What does a binder have to offer a surface that is greasy in one place and strongly positive right beside it? That is the problem here. The target is RecX, a regulatory protein from Micrococcales, and the sequence shown may be only one of its domains. RecX proteins are best known for regulating the recombinase RecA.

Target, RecX: MTEGTDDRLAPVTYLFGAASGPDERAVRASVPRSSVEAAGAARTDARASDSGVPVGAAAADVAPEWNDAWGSDVEIAVADLDVERISMKALGRRPLSRRELERVLRDQGVDDDAIVRESERLVRVGLLDDEALAQTLVGTLQERKGLGRSAIAAELARRMLAPSAIEYALELIDTGDELARAREVGRKRAAQLSSLDRDTAVRRLSGYLARRGYSGSTVRSVVDQLLPARGAGTAVRFR

The binder is a nanobody, a single antibody domain that reaches its target mainly through three loops, CDR1 to CDR3. Residues are numbered sequentially along each chain shown.

Starting binder: EVQLVESGGGLVQAGGSLRLSCVASGITLENRVNAWYRQPPGNERDWVATIYDGLEIYADSVKGRFTVSRDNAKNTLYLQMNSLEPEDTATYYCWDSESDIWGQGTLVTVSS

Predicted complex (target, then binder):
């Protein structure tokens, strides 16, 4: 029996295609200039009516009532608000790693200095947090996808999370919980293999669990439990 | 157009070594998540190794025997395979996460 596996169904279809497909670029490209409430920040910094004559900034969208003696500072602040609008739109779609956010900004043509300023600001205010995101994804991938440690690590790397955040999140995985999940996932799959001879079922179940990222020792333990050998003295039938 | 082209496969005896290459065109591999997968005959495609920003992640079955690396100047992903076992027999594919593009594969056969 040869059931060829379509390479279009590569093991990441449910992990990578659904989570990070082309829709990220389309969403990034369609982020409009938003009506961000920038007036608050300007109020806190602009304490004085000591600003000089209003600059003729009618087309600039900056509040003309604001007498600003530092026209170049206003232009810098307006440019940073544009970057903030891009980053906030991207983060509004889903949580991002720092590097994913920086790639979004780079793809929008933001220069490197502005990318660094914005990503550092977002880290400082807690809107980018690779450690928190990694830990959340571990939980989701375990619970909703039934993945083992190696497949989780590969998905966290695909999300470009900081390596230290990946390592820390993986250290938090409880081995007892991982083994219990491997048994549950294996039990469901083994039911689908009940029509096969044992040797074929063992090979299929072992491959299935391994592809989900469970260790060789975990896979062997689960397979032995779910598809036990008949025991000592199994006779070869020559008749 | 974007292409990944694997090479370096072949027949090798158990215990032997091979080095696979994956040359990318139309994209730059630097700073991307890249991986090797393999498809044993009659089986589904298995994850082998991932490389990202100095992080190398391996399937348990290949740890200590396989090494993934990338040469950004040559825009090439590598898989060094040592201590090969018959169970390593498969068609090996390289993959780029951002483009979701696969190569056409290179066959590795390990004889016992």
């Amino acid at each position: 029996m040869t059931e060829g596996t379509d390479d279009r169904l590569a093991p990441v279809t449910y992990l990578f295609g659904a989570a990070s497909g082309p829709d990220e670029r389309a969403v990034r490209a369609s982020v409009p200039r938003s009506s961000v409430e920038a007036a608050g920040a300007a109020r806190t910094d602009a304490r004085a009516s000591d600003s000089g004559v209003p600059v003729g900034a009618a087309a600039a969208d900056v509040a003309p009532e604001w007498n600003d003696a530092w026209g170049s500072d206003v232009e810098i602040a307006v440019a940073d608000l544009d970057v903030e609008r891009i980053s906030m739109k991207a983060l509004g779609r889903r949580p991002l790693s720092r590097r994913e956010l920086e790639r979004v900004l780079r793809d929008q043509g933001v220069d490197d200095d502005a990318i660094v300023r914005e990503s550092e600001r977002l880290v400082r205010v807690g809107l980018l947090d690779d450690e928190a995101l990694a830990q959340t994804l571990v939980g989701t991938l375990q619970e909703r996808k039934g993945l083992g440690r190696s497949a989780i690590a590969a998905e966290l790397a695909r999300r470009m999370l900081a390596p230290s955040a990946i390592e820390y999140a993986l250290e938090l995985i409880d081995t007892g919980d991982e083994l219990a999940r491997a048994r549950e996932v294996g039990r469901k799959r083994a039911a689908q293999l009940s029509s096969l001879d044992r040797d074929t079922a063992v090979r299929r179940l072992s491959g299935y669990l391994a592809r989900r990222g469970y260790s060789g020792s975990t896979v062997r333990s689960v397979v032995d439990q779910l598809l036990p050998a008949r025991g000592a003295g199994t006779a070869v039938r020559f008749r | 157009e974007v292409q990944l082209v694997e090479s370096g496969g072949g027949l090798v005896q158990a215990g032997g070594s091979l080095r696979l290459s994956c040359v990318a065109s139309g994209i730059t591999l630097e700073n991307r998540v890249n991986a090797w997968y393999r498809q044993p005959p009659g089986n589904e495609r298995d994850w082998v190794a991932t490389i990202y920003d100095g992080l190398e992640i391996y399937a348990d079955s290949v740890k200590g025997r396989f090494t993934v690396s990338r040469d950004n100047a040559k825009n090439t992903l590598y898989l060094q395979m040592n201590s090969l076992e018959p169970e390593d027999t498969a068609t090996y594919y390289c993959w780029d996460s951002e483009s979701d593009i696969w190569g056409q594969g290179t066959l590795v056969t390990v004889s016992s």

Look at the target's side first. Small alanines, A153, A154 and A157, line a helix; M160, L161 and P163 form a greasy loop after it; and the arginines R99, R103, R158 and R211 bring positive charge. In the starting model, the binder's V33, L55 and I57 sit against the greasy parts, Y52 bridges R99 and the loop, W47 covers S150 and A154, and E98 lies against R103. Everything said here about structure or binding comes from computed models and scores, not from laboratory measurements.

Q: Hey, R32D: good idea or bad idea for binding? R32 is in the binder's CDR1, and it has no lasting contact with the target.

A: Good idea; predicted affinity rises, and D32 joins the working design. The new aspartate makes only slight contact with the target's R99. The likely reason is charge: a positive side chain near a cluster of arginines gives way to a negative one.

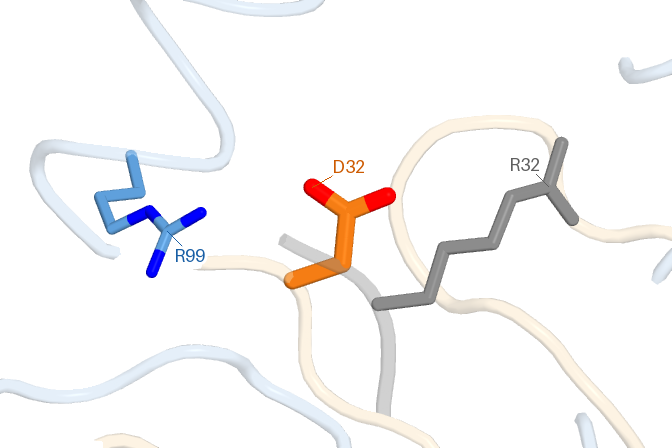
Close-up of R32D near the target's R99, with the old side chain gray, the new one orange and the target blue. These views use one predicted model apiece and draw its polar contacts as dashes; the discussion ignores those that don't recur across predictions.

Q: If we make L29I, do we lose affinity? L29 is also in CDR1, and it too lacks a steady target contact.

A: No, predicted affinity is kept, about level with the working design, which stays as it was. I29 finds no steady contact either, although the modelled pose shifts. Leucine and isoleucine are equally greasy and alike in size, so a small effect away from the target is probably what we should expect.

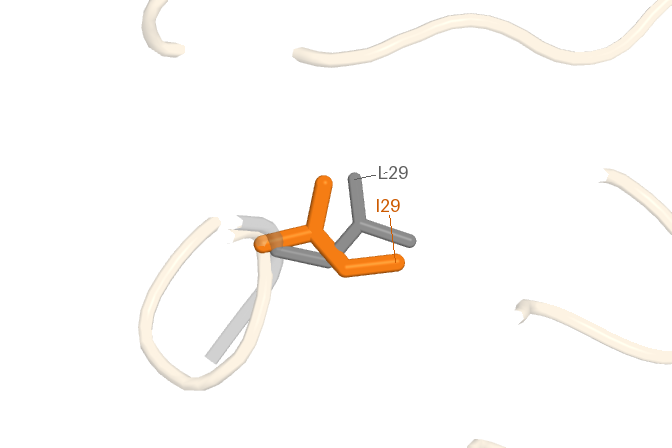
Close-up of L29I, with the old binder laid onto the new pose and no target residue close enough to be drawn.

Q: Could I trouble you to assess whether D53E turns this binder into a better or a worse binder? D53, in CDR2, rests against the target's P163.

A: Neither; the prediction is comparable, and D53 stays. E53 still rests against P163 in a somewhat shifted pose. The substitution keeps the negative charge and adds only a little length, which probably explains why so little changes.

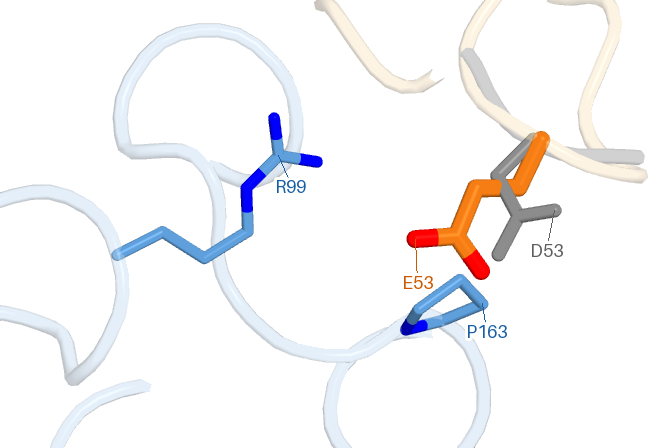
Close-up of D53E beside the target's R99 and P163.

Q: Imagine a version of this binder that differs from the working design only by V33E. How would its affinity for the target compare? V33, in CDR1, nestles against the target's A157.

A: Far lower predicted affinity than the reference, so V33 stays. The model finds no reliable placement for this variant, so its new contacts can't be read. A plausible reason is that a charged side chain is costly where a small greasy one had met an alanine.

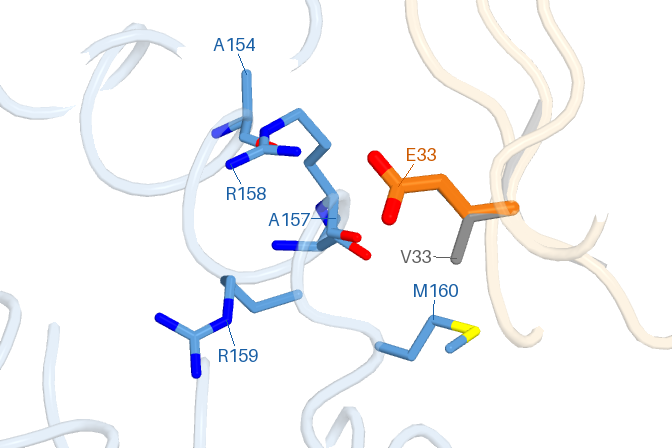
Close-up of V33E, laid onto the earlier design's pose, near the target's A154, A157, R158, R159 and M160.

Q: Does S97W improve binding to the target? S97 is in CDR3 and makes only a light contact with the target's R103.

A: No, it makes predicted binding much worse, and S97 stays. No trustworthy pose emerges, so we can't say what W97 would touch. Size is the natural suspect: tryptophan is far bulkier than serine, and the space here may not admit it.

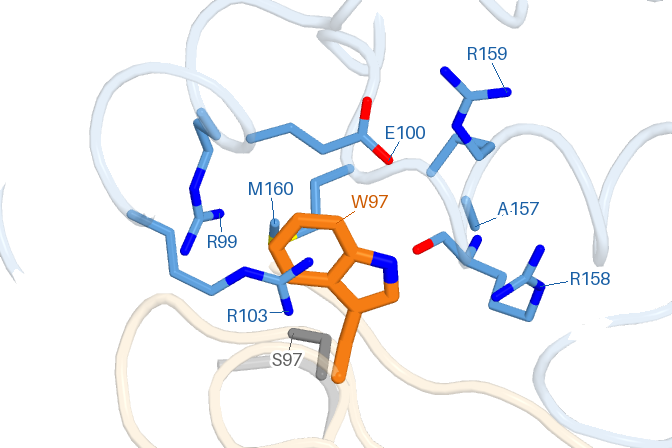
Close-up of S97W, laid onto the earlier design's pose, near the target's R99, E100, R103, A157, R158, R159 and M160.

Q: Now L55K: good idea or bad idea for binding? L55, in CDR2, lies against the target's P163.

A: Bad idea; predicted binding drops steeply, and L55 stays. The variant's pose is too uncertain to read contacts from. Lysine is long enough to reach, but it swaps a greasy surface for a positive charge, and that probably suits a proline poorly.

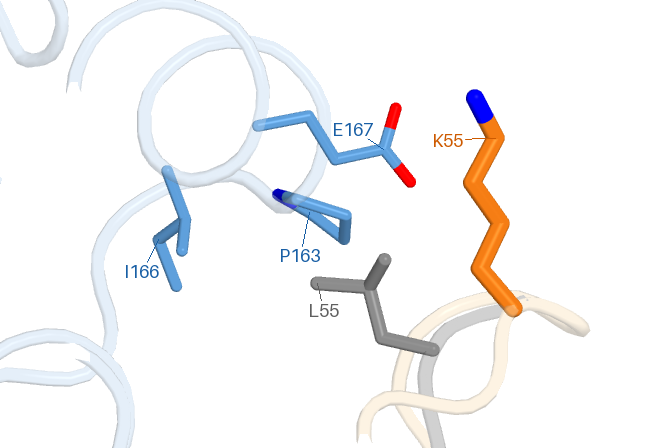
Close-up of L55K beside the target's P163, I166 and E167.

Q: If we make I57N, do we lose affinity? I57 sits at the end of CDR2, against the target's A153.

A: Yes, predicted affinity falls, and by a large margin; I57 stays. Again the model can't place the variant with confidence. Asparagine is polar and isoleucine is not, so the likely loss is a greasy contact with the alanine-lined helix.

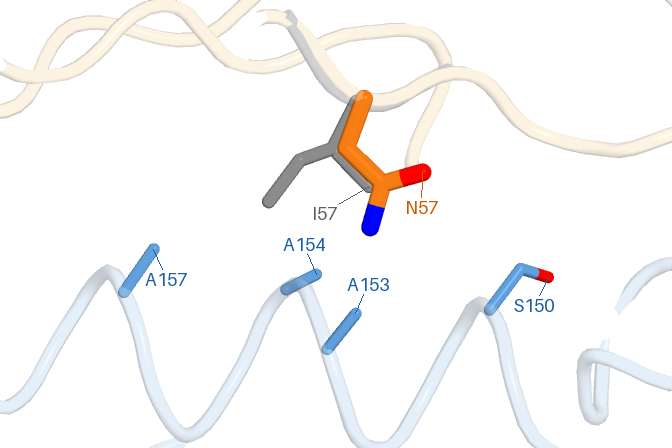
Close-up of I57N beside the target's S150, A153, A154 and A157.

Q: Would S97A make this a better or a worse binder? In the working design, S97 still makes just that light contact with R103.

A: Neither; it is predicted to stay comparable, so S97 is retained. The contacts do change: the backbone of A97 hydrogen-bonds to R103, its side chain meets M160, and the pose shifts. Alanine is about as small as serine, so it probably fits where tryptophan does not, yet the added contacts bring no predicted gain.

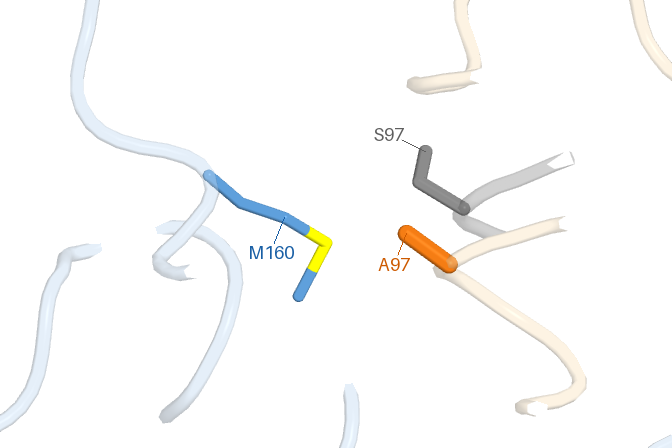
Close-up of S97A beside the target's M160.

Q: Picture the working design with D53W as its only substitution. How would its affinity compare? D53 touches P163, and we have already seen glutamate at this position.

A: Much lower predicted affinity than the reference, and D53 stays. No dependable pose comes out, so the new contacts remain unknown. Tryptophan removes the negative charge that glutamate kept and adds a lot of bulk; either could be to blame, and this variant can't separate them.

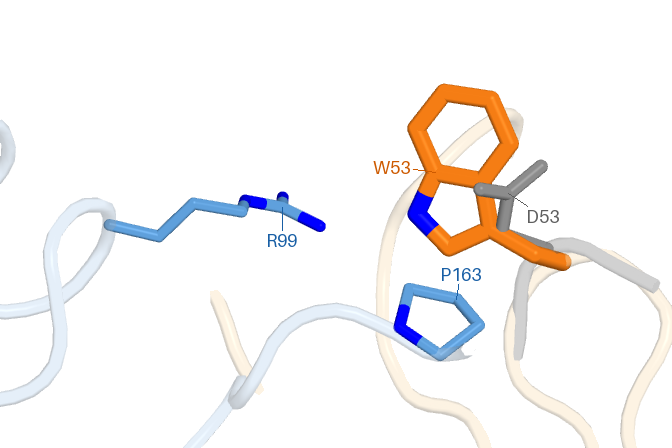
Close-up of D53W beside the target's R99 and P163.

Q: Does I57V improve binding to the target? I57 is the residue against A153, and valine is its slightly smaller, equally nonpolar cousin.

A: No, it makes predicted binding worse, though not as drastically as asparagine did; I57 stays. V57 still meets A153, but the pose shifts and the binder's D53 loses its contact with P163. Perhaps the shorter side chain fills the space less well.

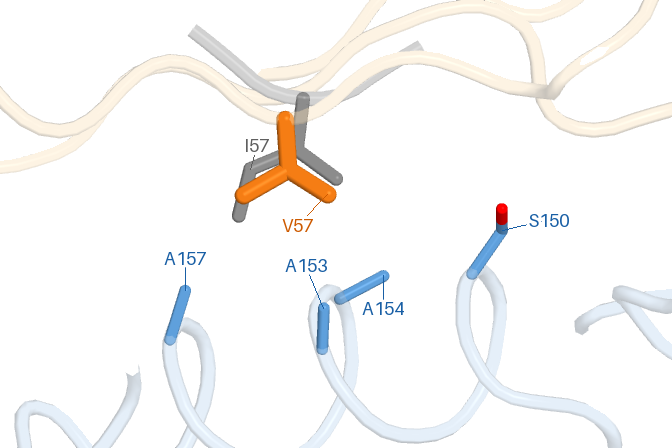
Close-up of I57V beside the target's S150, A153, A154 and A157.

Q: And V33D, good idea or bad? V33 still lies against A157, and aspartate is shorter than the glutamate we considered earlier.

A: Bad idea; predicted binding falls sharply, and V33 stays. This variant has no reliable pose either. Since both acids fare badly, the shared feature, a negative charge in place of a greasy side chain, is a likelier culprit than length.

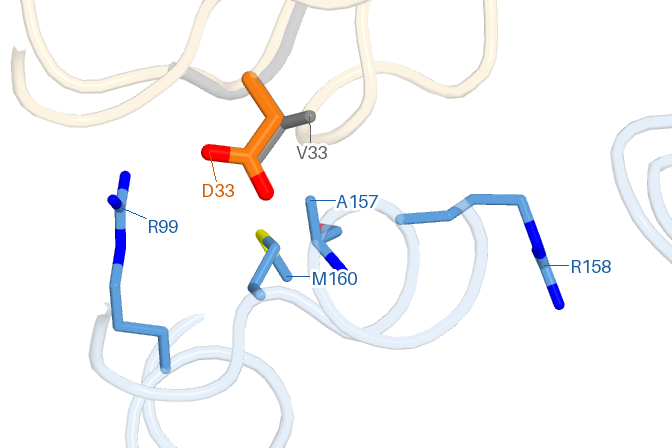
Close-up of V33D, laid onto the earlier design's pose, near the target's R99, A157, R158 and M160.

Q: If Y52I is made, is affinity lost? Y52, in CDR2, is the busiest residue here: it lies against R99, A157, M160, L161 and I166, and its side chain hydrogen-bonds to the backbone of M160 and L161.

A: Yes, a large loss is predicted, and Y52 stays. The variant can't be placed confidently. Isoleucine is greasy but has neither an aromatic ring nor a hydroxyl group, so it can't make those hydrogen bonds, and that probably accounts for at least part of the loss.

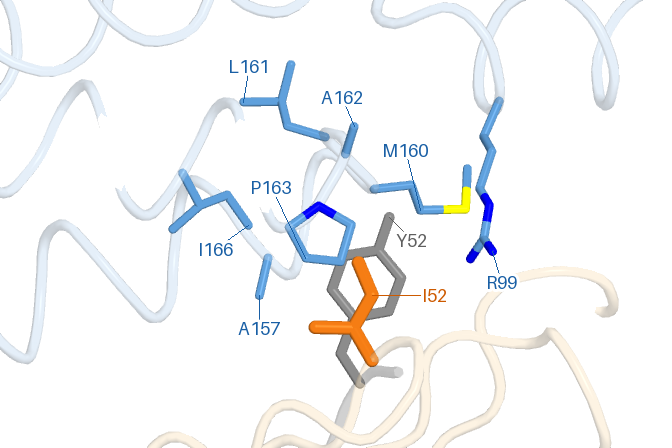
Close-up of Y52I beside the target's R99, A157, M160, L161, A162, P163 and I166.

Q: Does D100N give us a better or a worse binder? D100, in CDR3, only grazes the target's A26.

A: A better binder, by prediction, and N100 enters the working design. Yet N100 makes no steady contact, and the pose shifts. The substitution removes a negative charge, but the contacts don't show why that should help.

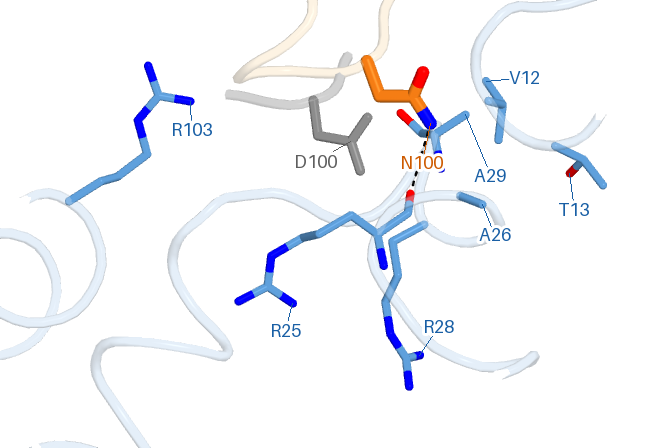
Close-up of D100N near the target's V12, T13, R25, A26, R28, A29 and R103.

Q: Suppose S99G is the only difference from the working design, which now carries N100. How would affinity compare? S99, in CDR3, has no steady contact with the target.

A: Higher predicted affinity than the reference, so G99 is carried forward. G99 touches nothing steadily either, though the pose shifts again. Glycine makes a backbone more flexible, which might let the loop settle differently, but the contacts leave the gain unexplained.

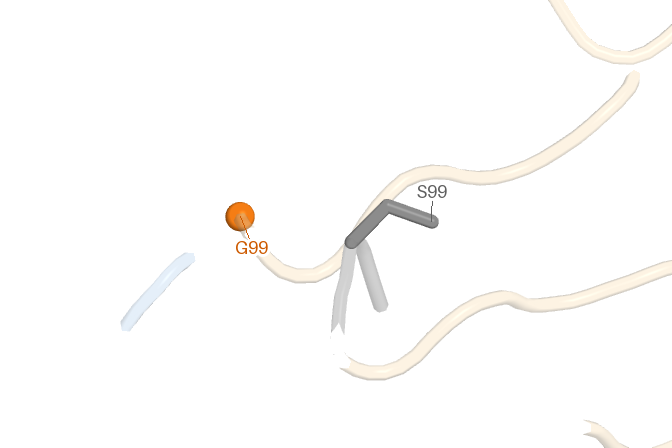
Close-up of S99G, with no target residue close enough to be drawn.

The overall best is therefore the starting binder with R32D, D100N and S99G, and it is predicted to bind far better than the start.

Final design: EVQLVESGGGLVQAGGSLRLSCVASGITLENDVNAWYRQPPGNERDWVATIYDGLEIYADSVKGRFTVSRDNAKNTLYLQMNSLEPEDTATYYCWDSEGNIWGQGTLVTVSS

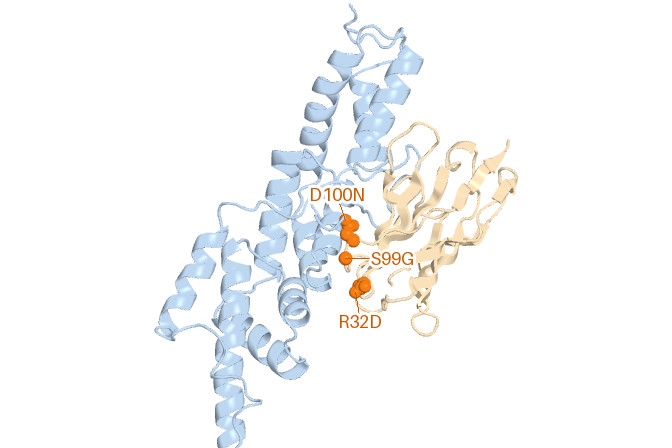
The whole final complex, with the target pale blue, the binder pale orange and the side chains that differ from the start shown as orange spheres.

So what does this target want? The predictions favor a greasy center with acids placed toward the arginines. At 33, keep valine against A157 and R158, and avoid acids. At 55, keep leucine against P163 and I166, and avoid lysine. At 57, isoleucine does best against A153: valine costs something, asparagine far more. At 52, keep tyrosine, which in the final model also hydrogen-bonds to R99; greasiness alone is not enough.

Negative charge belongs elsewhere. In the final model D32 and E98 form salt bridges with R103, and D53 forms one with R99. At 53 either acid serves, while tryptophan does not. E98 also sits close to the target's D107, a possible drawback that no variant examines. At 97, stay small. Glycine at 99 and asparagine at 100 are favored, but for reasons the contacts don't reveal. W47, D46, D60 and W95 also touch the target, and with no substitutions tried there, the cautious choice is to leave them alone.